# Fitting a nanobody to the surface of YoeB

How does a binder cover greasy side chains when charged ones lie right beside them? Burying hydrocarbon is usually rewarding, but taking water away from a charge is costly unless a partner replaces it. That is the problem posed by this site on YoeB, a putative mRNA interferase from Enterobacterales.

The target sequence is: MTPRITPEAQADIDFWKQNDPKVKQKIDTLVRDALEHPFQGLGKPEALKHHKPLWSRRITKEHRLVYYIKDDSLIIVSCRYHYVNL

The starting nanobody is: QVQLQESGGGLVQPGGSLRLSCAASGFIHRIITMSWVRQAPGEGREWVSGILHIDGETDYADSVKGRFTIARDNVKNTLYLLMDSLKSDDTAVYYCAKGFSPEARVPVSEVDSWGQGTQVTVSS

Predicted starting complex, target first:
Amino acid sequence: MTPRITPEAQADIDFWKQNDPKVKQKIDTLVRDALEHPFQGLGKPEALKHHKPLWSRRITKEHRLVYYIKDDSLIIVSCRYHYVNL
Amino acid sequence: QVQLQESGGGLVQPGGSLRLSCAASGFIHRIITMSWVRQAPGEGREWVSGILHIDGETDYADSVKGRFTIARDNVKNTLYLLMDSLKSDDTAVYYCAKGFSPEARVPVSEVDSWGQGTQVTVSS
């Protein structure tokens, strides 16, 4: 499965590289895990039922990795903020 | 919330051209597909064109293929519809729309945000 990153998610990643490399490291771990099994594993994966086709994994209490699957790609749309706060 | 605001509509002669714009604001991370959808007087809403955000894949209704071009400026977060060779049948309110579908063509029933619309009138 191939990772792909939206421009908005890339900005989130750059924010974490600059401001908290440990959070960036957690994101990398979650992305690797999601590439092997997109619907189970680390970070309590859950489908966002009111926002299909989106899935979420926990980065921290305040931040989520949000992604969807299209063809053989994992599309990362957000890795900053919590979907319940938006 | 994503907010959508259309502009660029107007009165144009048959064979003329217009460019519609749709500014997107708010939490734009959730944009998967953006679309133009139109509604002629007394008609239902008709999907016109869509673009998939991640790769720029586009699709068009058969009635506009070869005449209309959809494009997105990711820096300005603005969606465009370049309309050429306009016909009277193109007269409608044009809506900018956003959905979560991972396809360039999105059923109207699966749109989750609408703009307020901009009027295009093609009249001799």
């Amino acid at each position: 499965m191939t990772p792909r990153i939206t421009p908005e998610a890339q900005a989130d990643i750059d924010f974490w590289k600059q401001n908290d490399p440990k959070v960036k490291q957690k994101i990398d771990t979650l992305v690797r895990d999601a590439l092997e099994h997109p619907f189970q594993g680390l970070g309590k994966p859950e489908a966002l039922k009111h926002h299909k086709p989106l899935w979420s994994r926990r980065i921290t209490k305040e931040h989520r990795l949000v992604y969807y699957i299209k063809d053989d790609s994992l599309i990362i749309v957000s890795c900053r903020y919590h979907y319940v706060n938006l | 919330q994503v907010q959508l605001q259309e502009s660029g509509g107007g009165l144009v002669q048959p064979g003329g051209s217009l460019r519609l714009s749709c500014a997107a604001s708010g939490f734009i991370h959730r944009i998967i597909t953006m679309s133009w959808v139109r509604q002629a007087p007394g008609e239902g809403r008709e999907w016109v064109s869509g673009i998939l955000h991640i790769d720029g894949e586009t699709d068009y209704a058969d009635s506009v293929k070869g005449r209309f071009t959809i494009a997105r400026d990711n820096v300005k977060n603005t969606l465009y519809l370049l309309m050429d060779s306009l016909k009277s049948d193109d007269t409608a309110v044009y809506y900018c729309a956003k959905g979560f579908s991972p396809e360039a063509r999105v059923p109207v029933s699966e749109v989750d945000s609408w703009g307020q619309g901009t009027q295009v009138t093609v009249s001799s």

Every structure and outcome here comes from prediction, and none has been measured. Each candidate adds substitutions to the parent sequence, the best design so far. Residues are numbered sequentially along each chain, without an antibody numbering scheme.

## The CDR2 and CDR3 contacts

What do I54F, E57Y and E103I do together? They are predicted to destabilize the complex greatly. In the parent sequence, Ile54 in CDR2 rests against target Arg4, Thr6 and Ile75, while Glu103 in CDR3 forms a salt bridge with target Lys70, which the binder's Glu57 only grazes. The candidate cannot be placed reliably, so crowding at 54 and a lost charge pair are only possible explanations.

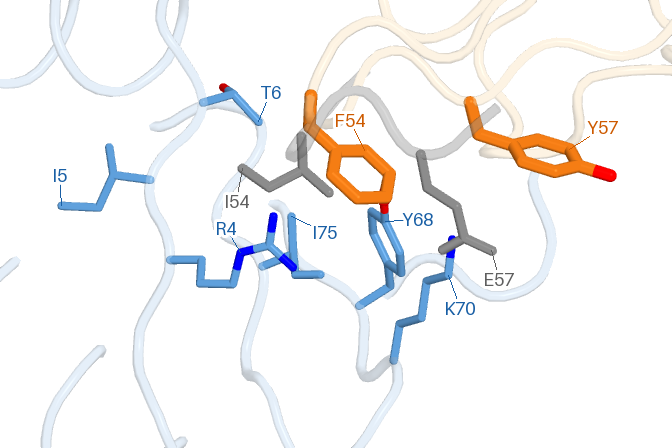
I54F and E57Y are shown near target Arg4, Thr6, Lys70 and Ile75, with old side chains gray, new ones orange and target residues blue. Only one of the repeated predictions is pictured each time, with dashes for its possible hydrogen bonds; only those that persist from model to model count as bonds in the text.

How about F27T with F100H? Predicted affinity falls sharply, and no dependable binding geometry emerges. The parent's Phe27 in CDR1 lies against target Tyr81 and Leu86, and its Phe100 in CDR3 against target His51, Lys52 and Leu54. Both replacements are smaller and more polar, and may cover these loops less well.

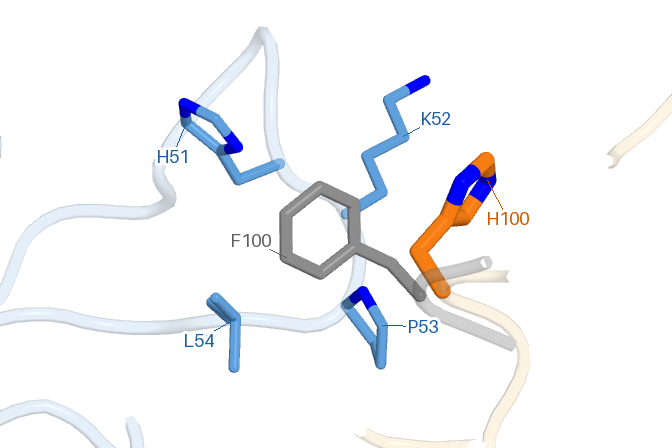
F100H is shown with target His51, Lys52, Pro53 and Leu54.

What follows from E57T, F100I and P102A? The combination is computed to be highly unfavorable. Besides replacing the ring at 100, it removes the binder's Pro102, which touches target Pro53, Tyr68 and Lys70 and makes a backbone hydrogen bond to that lysine. Alanine could loosen the loop, but the modelled complex is too uncertain to tell.

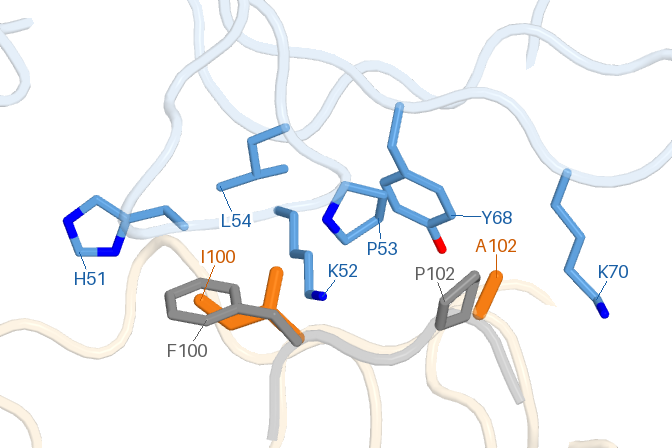
F100I and P102A are laid onto the parent's pose beside target His51, Pro53, Tyr68 and Lys70.

Does pairing F100L with A104P help? It is predicted to improve binding, and this candidate becomes the parent sequence. The binder's Leu100 meets target His51 and Pro53, where phenylalanine met His51, Lys52 and Leu54. Position 104 has no lasting target contact before or after. Leucine may fit this target loop more easily, or proline may stiffen CDR3.

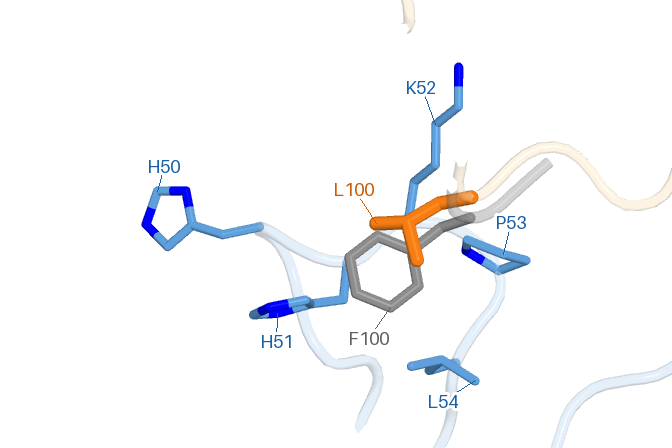
F100L is shown against the target stretch from His50 to Leu54.

## CDR1 and the surface around target Glu8

What happens with I28T, R30F and I54V? Predicted affinity rises sharply, and all three are carried forward. The binder's Arg30 touched only target Leu54, whereas Phe30 settles among target Leu48, His51, Leu54, Val66, Val77 and Tyr83, a largely hydrophobic pocket well suited to an uncharged ring.

Nearby, the binder's Thr28 hydrogen bonds to target Glu8, where isoleucine simply leaned on the acid. Its Val54 keeps the old contacts with target Arg4, Thr6 and Ile75. Filling the pocket is a plausible source of the gain, though the three substitutions are not separated here.

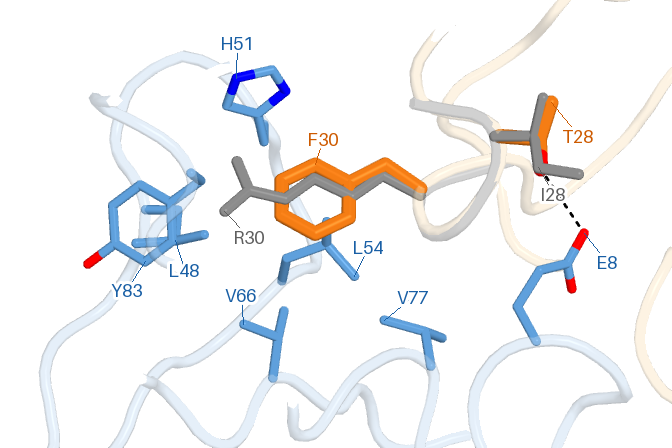
R30F and I28T are shown with target Glu8, Leu48, Leu54, Val66, Val77 and Tyr83.

Do V108L and E110Q matter? Predicted affinity is essentially unchanged, and the parent sequence stays. Neither CDR3 position holds a persistent contact with YoeB in either form, which probably explains the indifference.

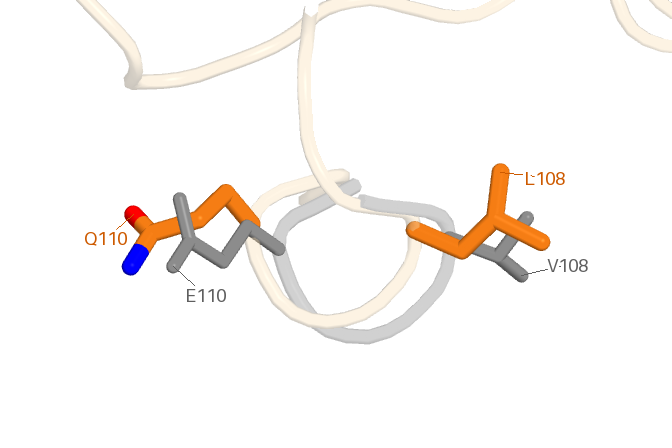
V108L and E110Q are shown with no target residue close enough to draw.

What of H53N, G99S and S101T? They are predicted to stabilize the complex and join the parent sequence. The binder's Asn53 retains histidine's hydrogen bond to target Glu8 with less bulk, and its framework Arg72 gains a salt bridge to the same acid. Perhaps the smaller side chain lets the arginine approach.

Positions 99 and 101 make no steady contact but could influence loop shape. Meanwhile, target Leu54 trades the binder's Ile32 for Leu100 as a neighbor, and binder Leu52 eases away from target Lys70.

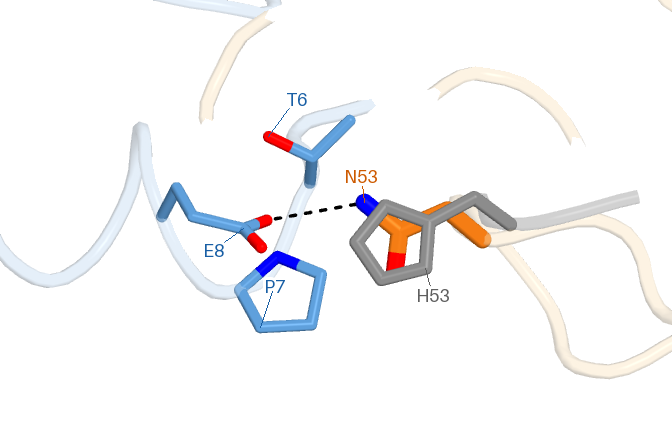
H53N is shown beside target Thr6, Pro7 and Glu8.

## The pocket and the loop around target His51

Is there room for T28H, F30W and L52Y? Together they are predicted to impair binding. The binder's Trp30 keeps the pocket contacts and adds target Leu86, and its Tyr52 hydrogen bonds to target Tyr68, which leucine only brushed. However, position 28 leaves target Glu8 for Tyr81, His82, Tyr83 and Leu86, and binder His29 loses both its hydrogen bond to target Asp12 and its contact with Ser78. The larger rings may shift CDR1 off its polar partners.

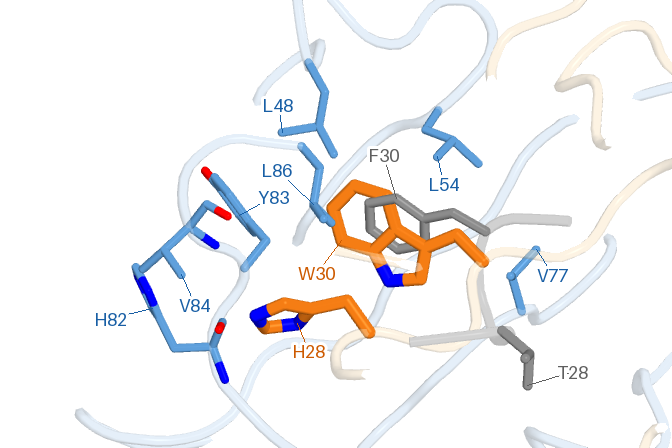
F30W and T28H are shown among target Leu48, Leu54, His82, Tyr83 and Leu86.

How do H29M, I32E and L100H fare? They are computed to be strongly unfavorable, leaving no trustworthy arrangement to inspect. Methionine cannot reproduce the hydrogen bond from binder His29 to target Asp12. Glutamate brings a charge where binder Ile32 covers target Pro53 and Tyr68, and histidine adds polarity beside target His51 and Leu54. Any of these could contribute.

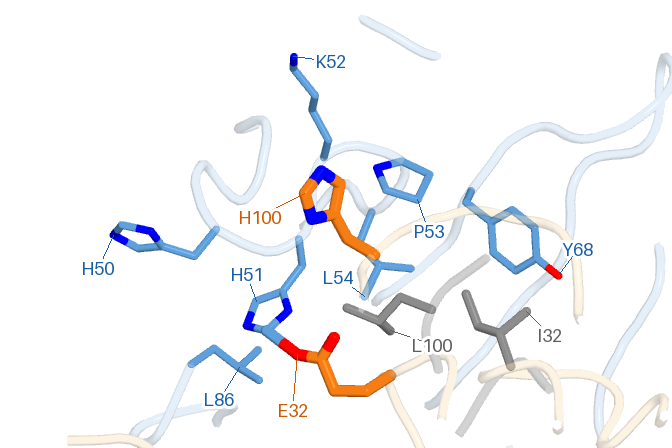
L100H and I32E are shown near target His51, Pro53, Leu54 and Tyr68.

What if S99G and L100F restore two starting residues? Predicted affinity falls. The binder's Phe100 touches target His51, Lys52 and Pro53 but lacks leucine's contact with Leu54, and binder Thr28 loses its hydrogen bond to target Glu8. Position 99 still has no stable contact. This fits a preference for leucine at 100, although glycine's flexibility may also count.

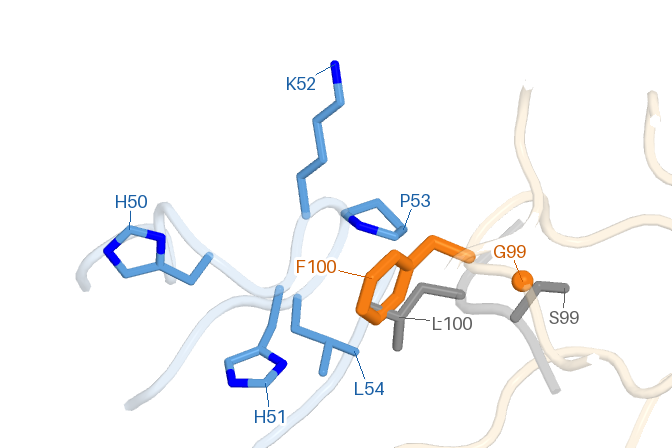
L100F and S99G are shown beside the target stretch from His50 to Leu54.

And the reversions F30R, N53H and L100F? These are predicted to destabilize the complex severely. The binder's Arg30 exchanges all the pocket packing for a hydrogen bond to target His51. Its His53 still bonds to target Glu8, but the salt bridge from binder Arg72 disappears. Since Phe100 keeps leucine's partners here, the vacated pocket and broken charge pair seem the likelier causes.

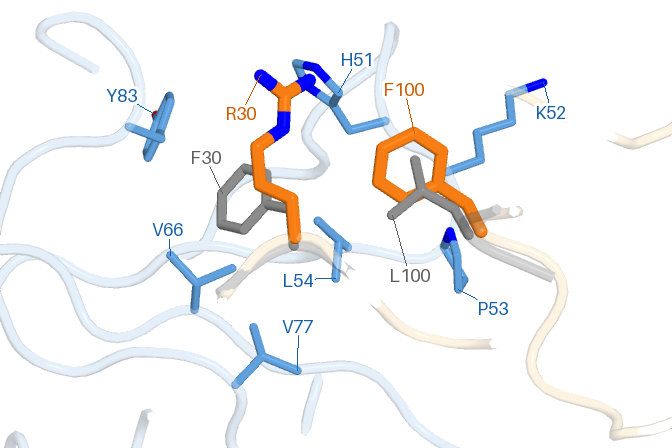
F30R and L100F are shown with target His51, Leu54, Val66, Val77 and Tyr83.

## The charged residues and their neighbors

What comes of N53R, D55Y and E103W? Predicted affinity drops steeply. The binder's Arg53 forms a salt bridge with target Glu8, but its Arg72 loses one. Tyr55 on the binder hydrogen bonds to target Ser73 and the Lys70 backbone while giving up aspartate's salt bridge to Arg4. At 103, tryptophan only skims target Lys70, once paired with glutamate. The new contacts apparently cannot repay leaving these positive charges without acids.

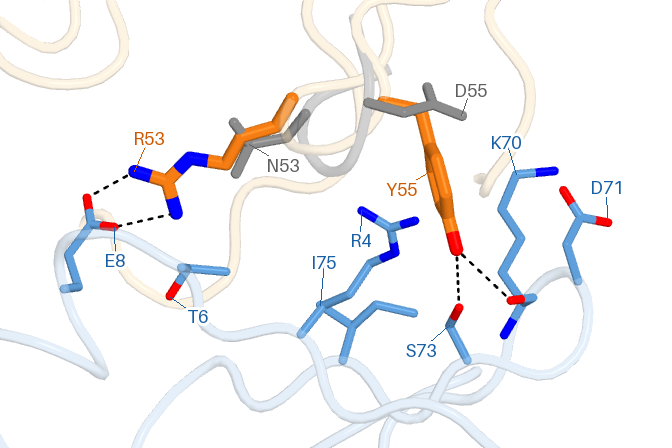
D55Y and N53R are shown near target Arg4, Glu8, Lys70 and Ser73, with the old binder laid onto the new pose.

Where do T28S, V54P and L100N lead? They are predicted to impair binding greatly. The binder's Ser28 scarcely reaches target Glu8, and its Pro54 meets target Ile5 and Thr6 while abandoning Arg4 and Ile75. Polar Asn100 only brushes the target loop that leucine covered. The grip seems to loosen across all three CDRs.

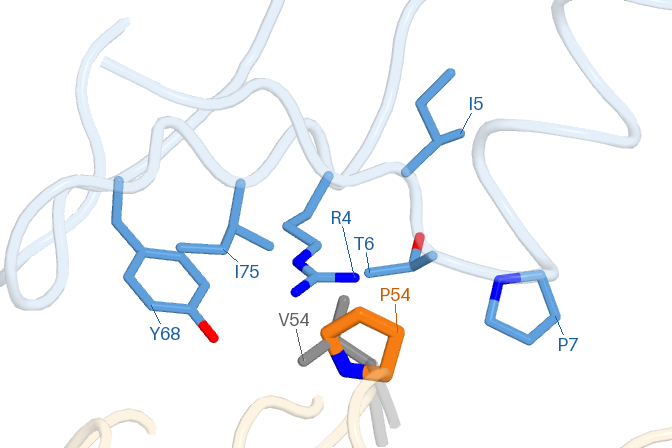
V54P is shown with target Arg4, Ile5, Thr6 and Ile75.

How does the complex respond to F27H and E103P? The pair is computed to be very unfavorable. The binder's His27 stays against target Leu86 and adds a hydrogen bond to its backbone, but proline at 103 forfeits the salt bridge to target Lys70. Binder Thr28, Phe30 and Leu100 also lose their links to target Glu8, Leu48 and Leu54, respectively, suggesting a wider disturbance.

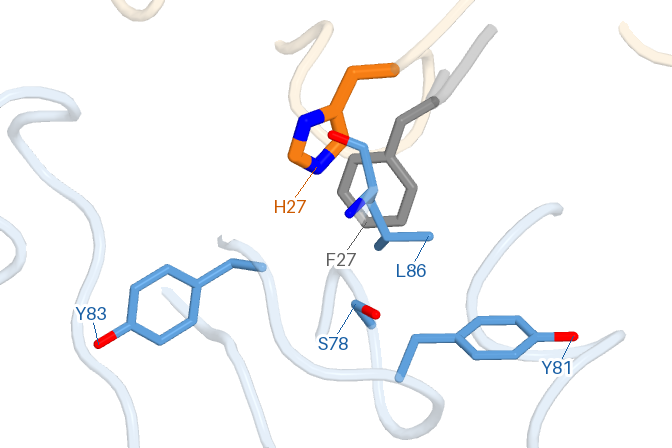
F27H is shown beside target Ser78, Tyr81, Tyr83 and Leu86.

What about T28H with I32W? Predicted affinity plunges, and the nanobody has no convincing placement. The parent's Thr28 hydrogen bonds to target Glu8, and its Ile32 fits against target Pro53 and Tyr68. Tryptophan may be too large there, and histidine at 28 has already strayed from the acid in another candidate.

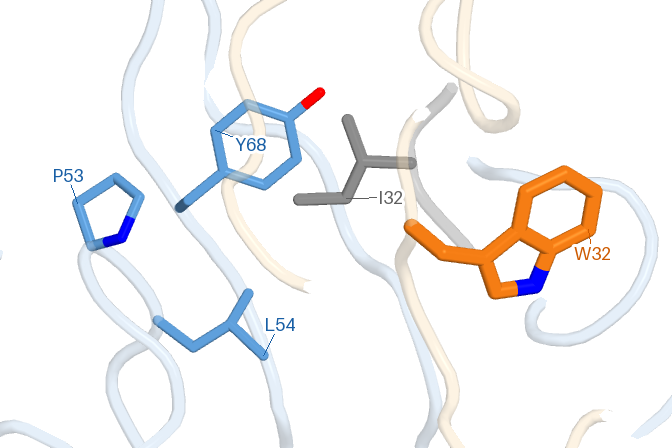
I32W is shown with target Pro53, Leu54 and Tyr68.

Do N53L and L100F suit the site? They are predicted to destabilize the complex markedly. Leucine resembles asparagine in size, but its side chain cannot hydrogen bond to target Glu8, and it merely grazes Pro7. The binder's Thr28 loses its bond to that acid too, while Phe100 retains target His51 and Leu54. New CDR1 contacts with target Tyr81 and Ser78 seem not to compensate.

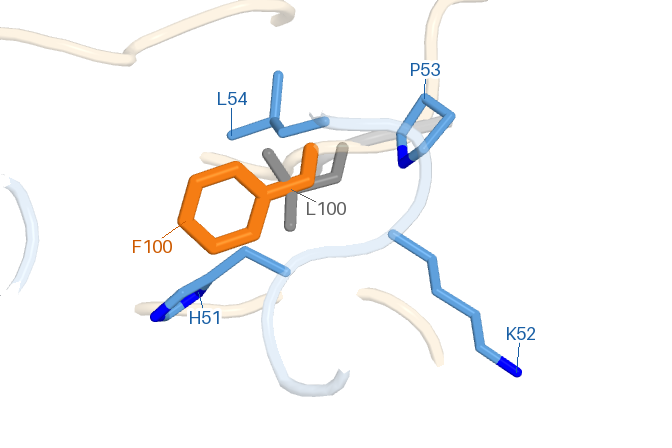
L100F is shown against target His51, Lys52, Pro53 and Leu54.

What is the effect of I32Y, N53H and D55T? The set is computed to be deeply unfavorable, with no reliable bound structure. Threonine removes the charge that pairs binder Asp55 with target Arg4. Tyrosine may crowd target Pro53 and Tyr68, and histidine may again keep binder Arg72 from target Glu8.

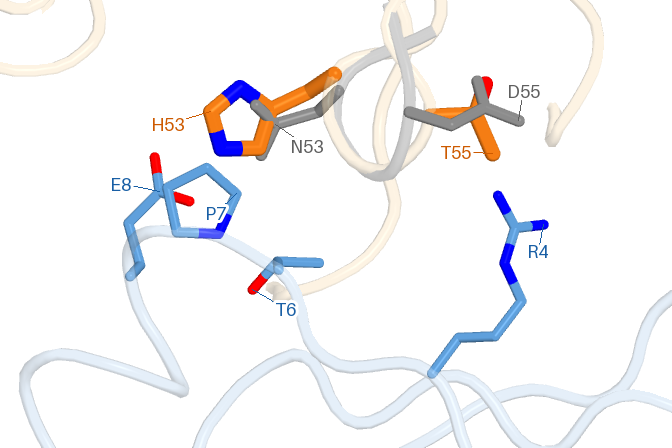
D55T and N53H are laid onto the parent's pose near target Arg4, Thr6, Pro7 and Glu8.

Can the interface use L52F, P102T and E103Y? They are predicted to impair binding severely, and the new contacts cannot be assigned. The parent's Leu52 sits at the fringe of target Tyr68 and Lys70. Its Pro102 rests on that tyrosine and bonds to the lysine through the backbone, while its Glu103 supplies the opposite charge. Disrupting this arrangement is a reasonable explanation.

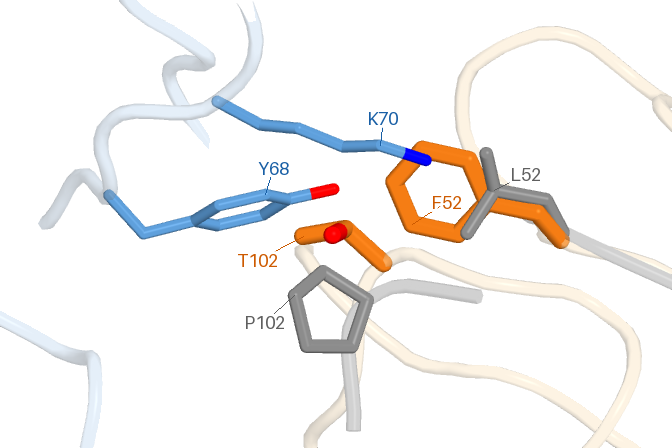
P102T and L52F are laid onto the parent's pose beside target Tyr68 and Lys70.

## The interface as a whole

The best design carries I28T, R30F, H53N, I54V, G99S, F100L, S101T and A104P. Its interface is modelled with confidence, and its predicted binding is far better than that of the starting nanobody.

Its sequence is: QVQLQESGGGLVQPGGSLRLSCAASGFTHFIITMSWVRQAPGEGREWVSGILNVDGETDYADSVKGRFTIARDNVKNTLYLLMDSLKSDDTAVYYCAKSLTPEPRVPVSEVDSWGQGTQVTVSS

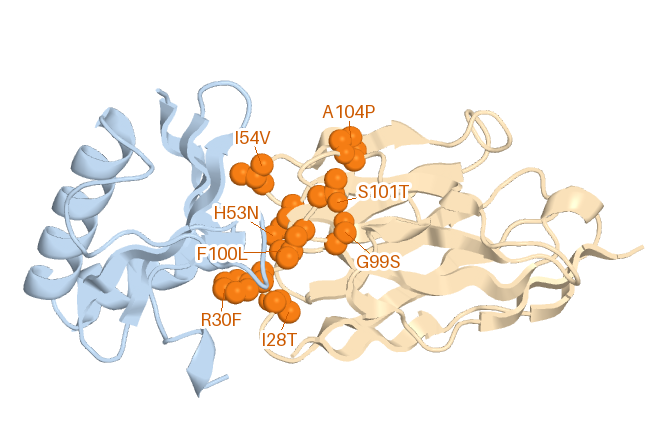
The whole final complex is shown with the target pale blue, the binder pale orange and side chains that differ from the start as orange spheres.

The predictions favor nonpolar side chains of the right size: phenylalanine at binder position 30 for the pocket, leucine at 100 against target His51 and Leu54, isoleucine at 32 and proline at 102 against target Tyr68, and a compact branched residue at 54. The binder's Phe27 covers target Leu86.

They also favor partners for the target's charges. Its Glu8 takes hydrogen bonds from binder Thr28 and Asn53 and a salt bridge from Arg72, and its Asp12 bonds to binder His29. Acids at binder positions 55 and 103 pair with target Arg4 and Lys70.

Because the substitutions come in groups, each single preference remains an inference. Taken together, the predictions argue against putting polar groups on the nonpolar patches, adding bulk at 28 or 32, and trading a salt bridge for a larger contact surface.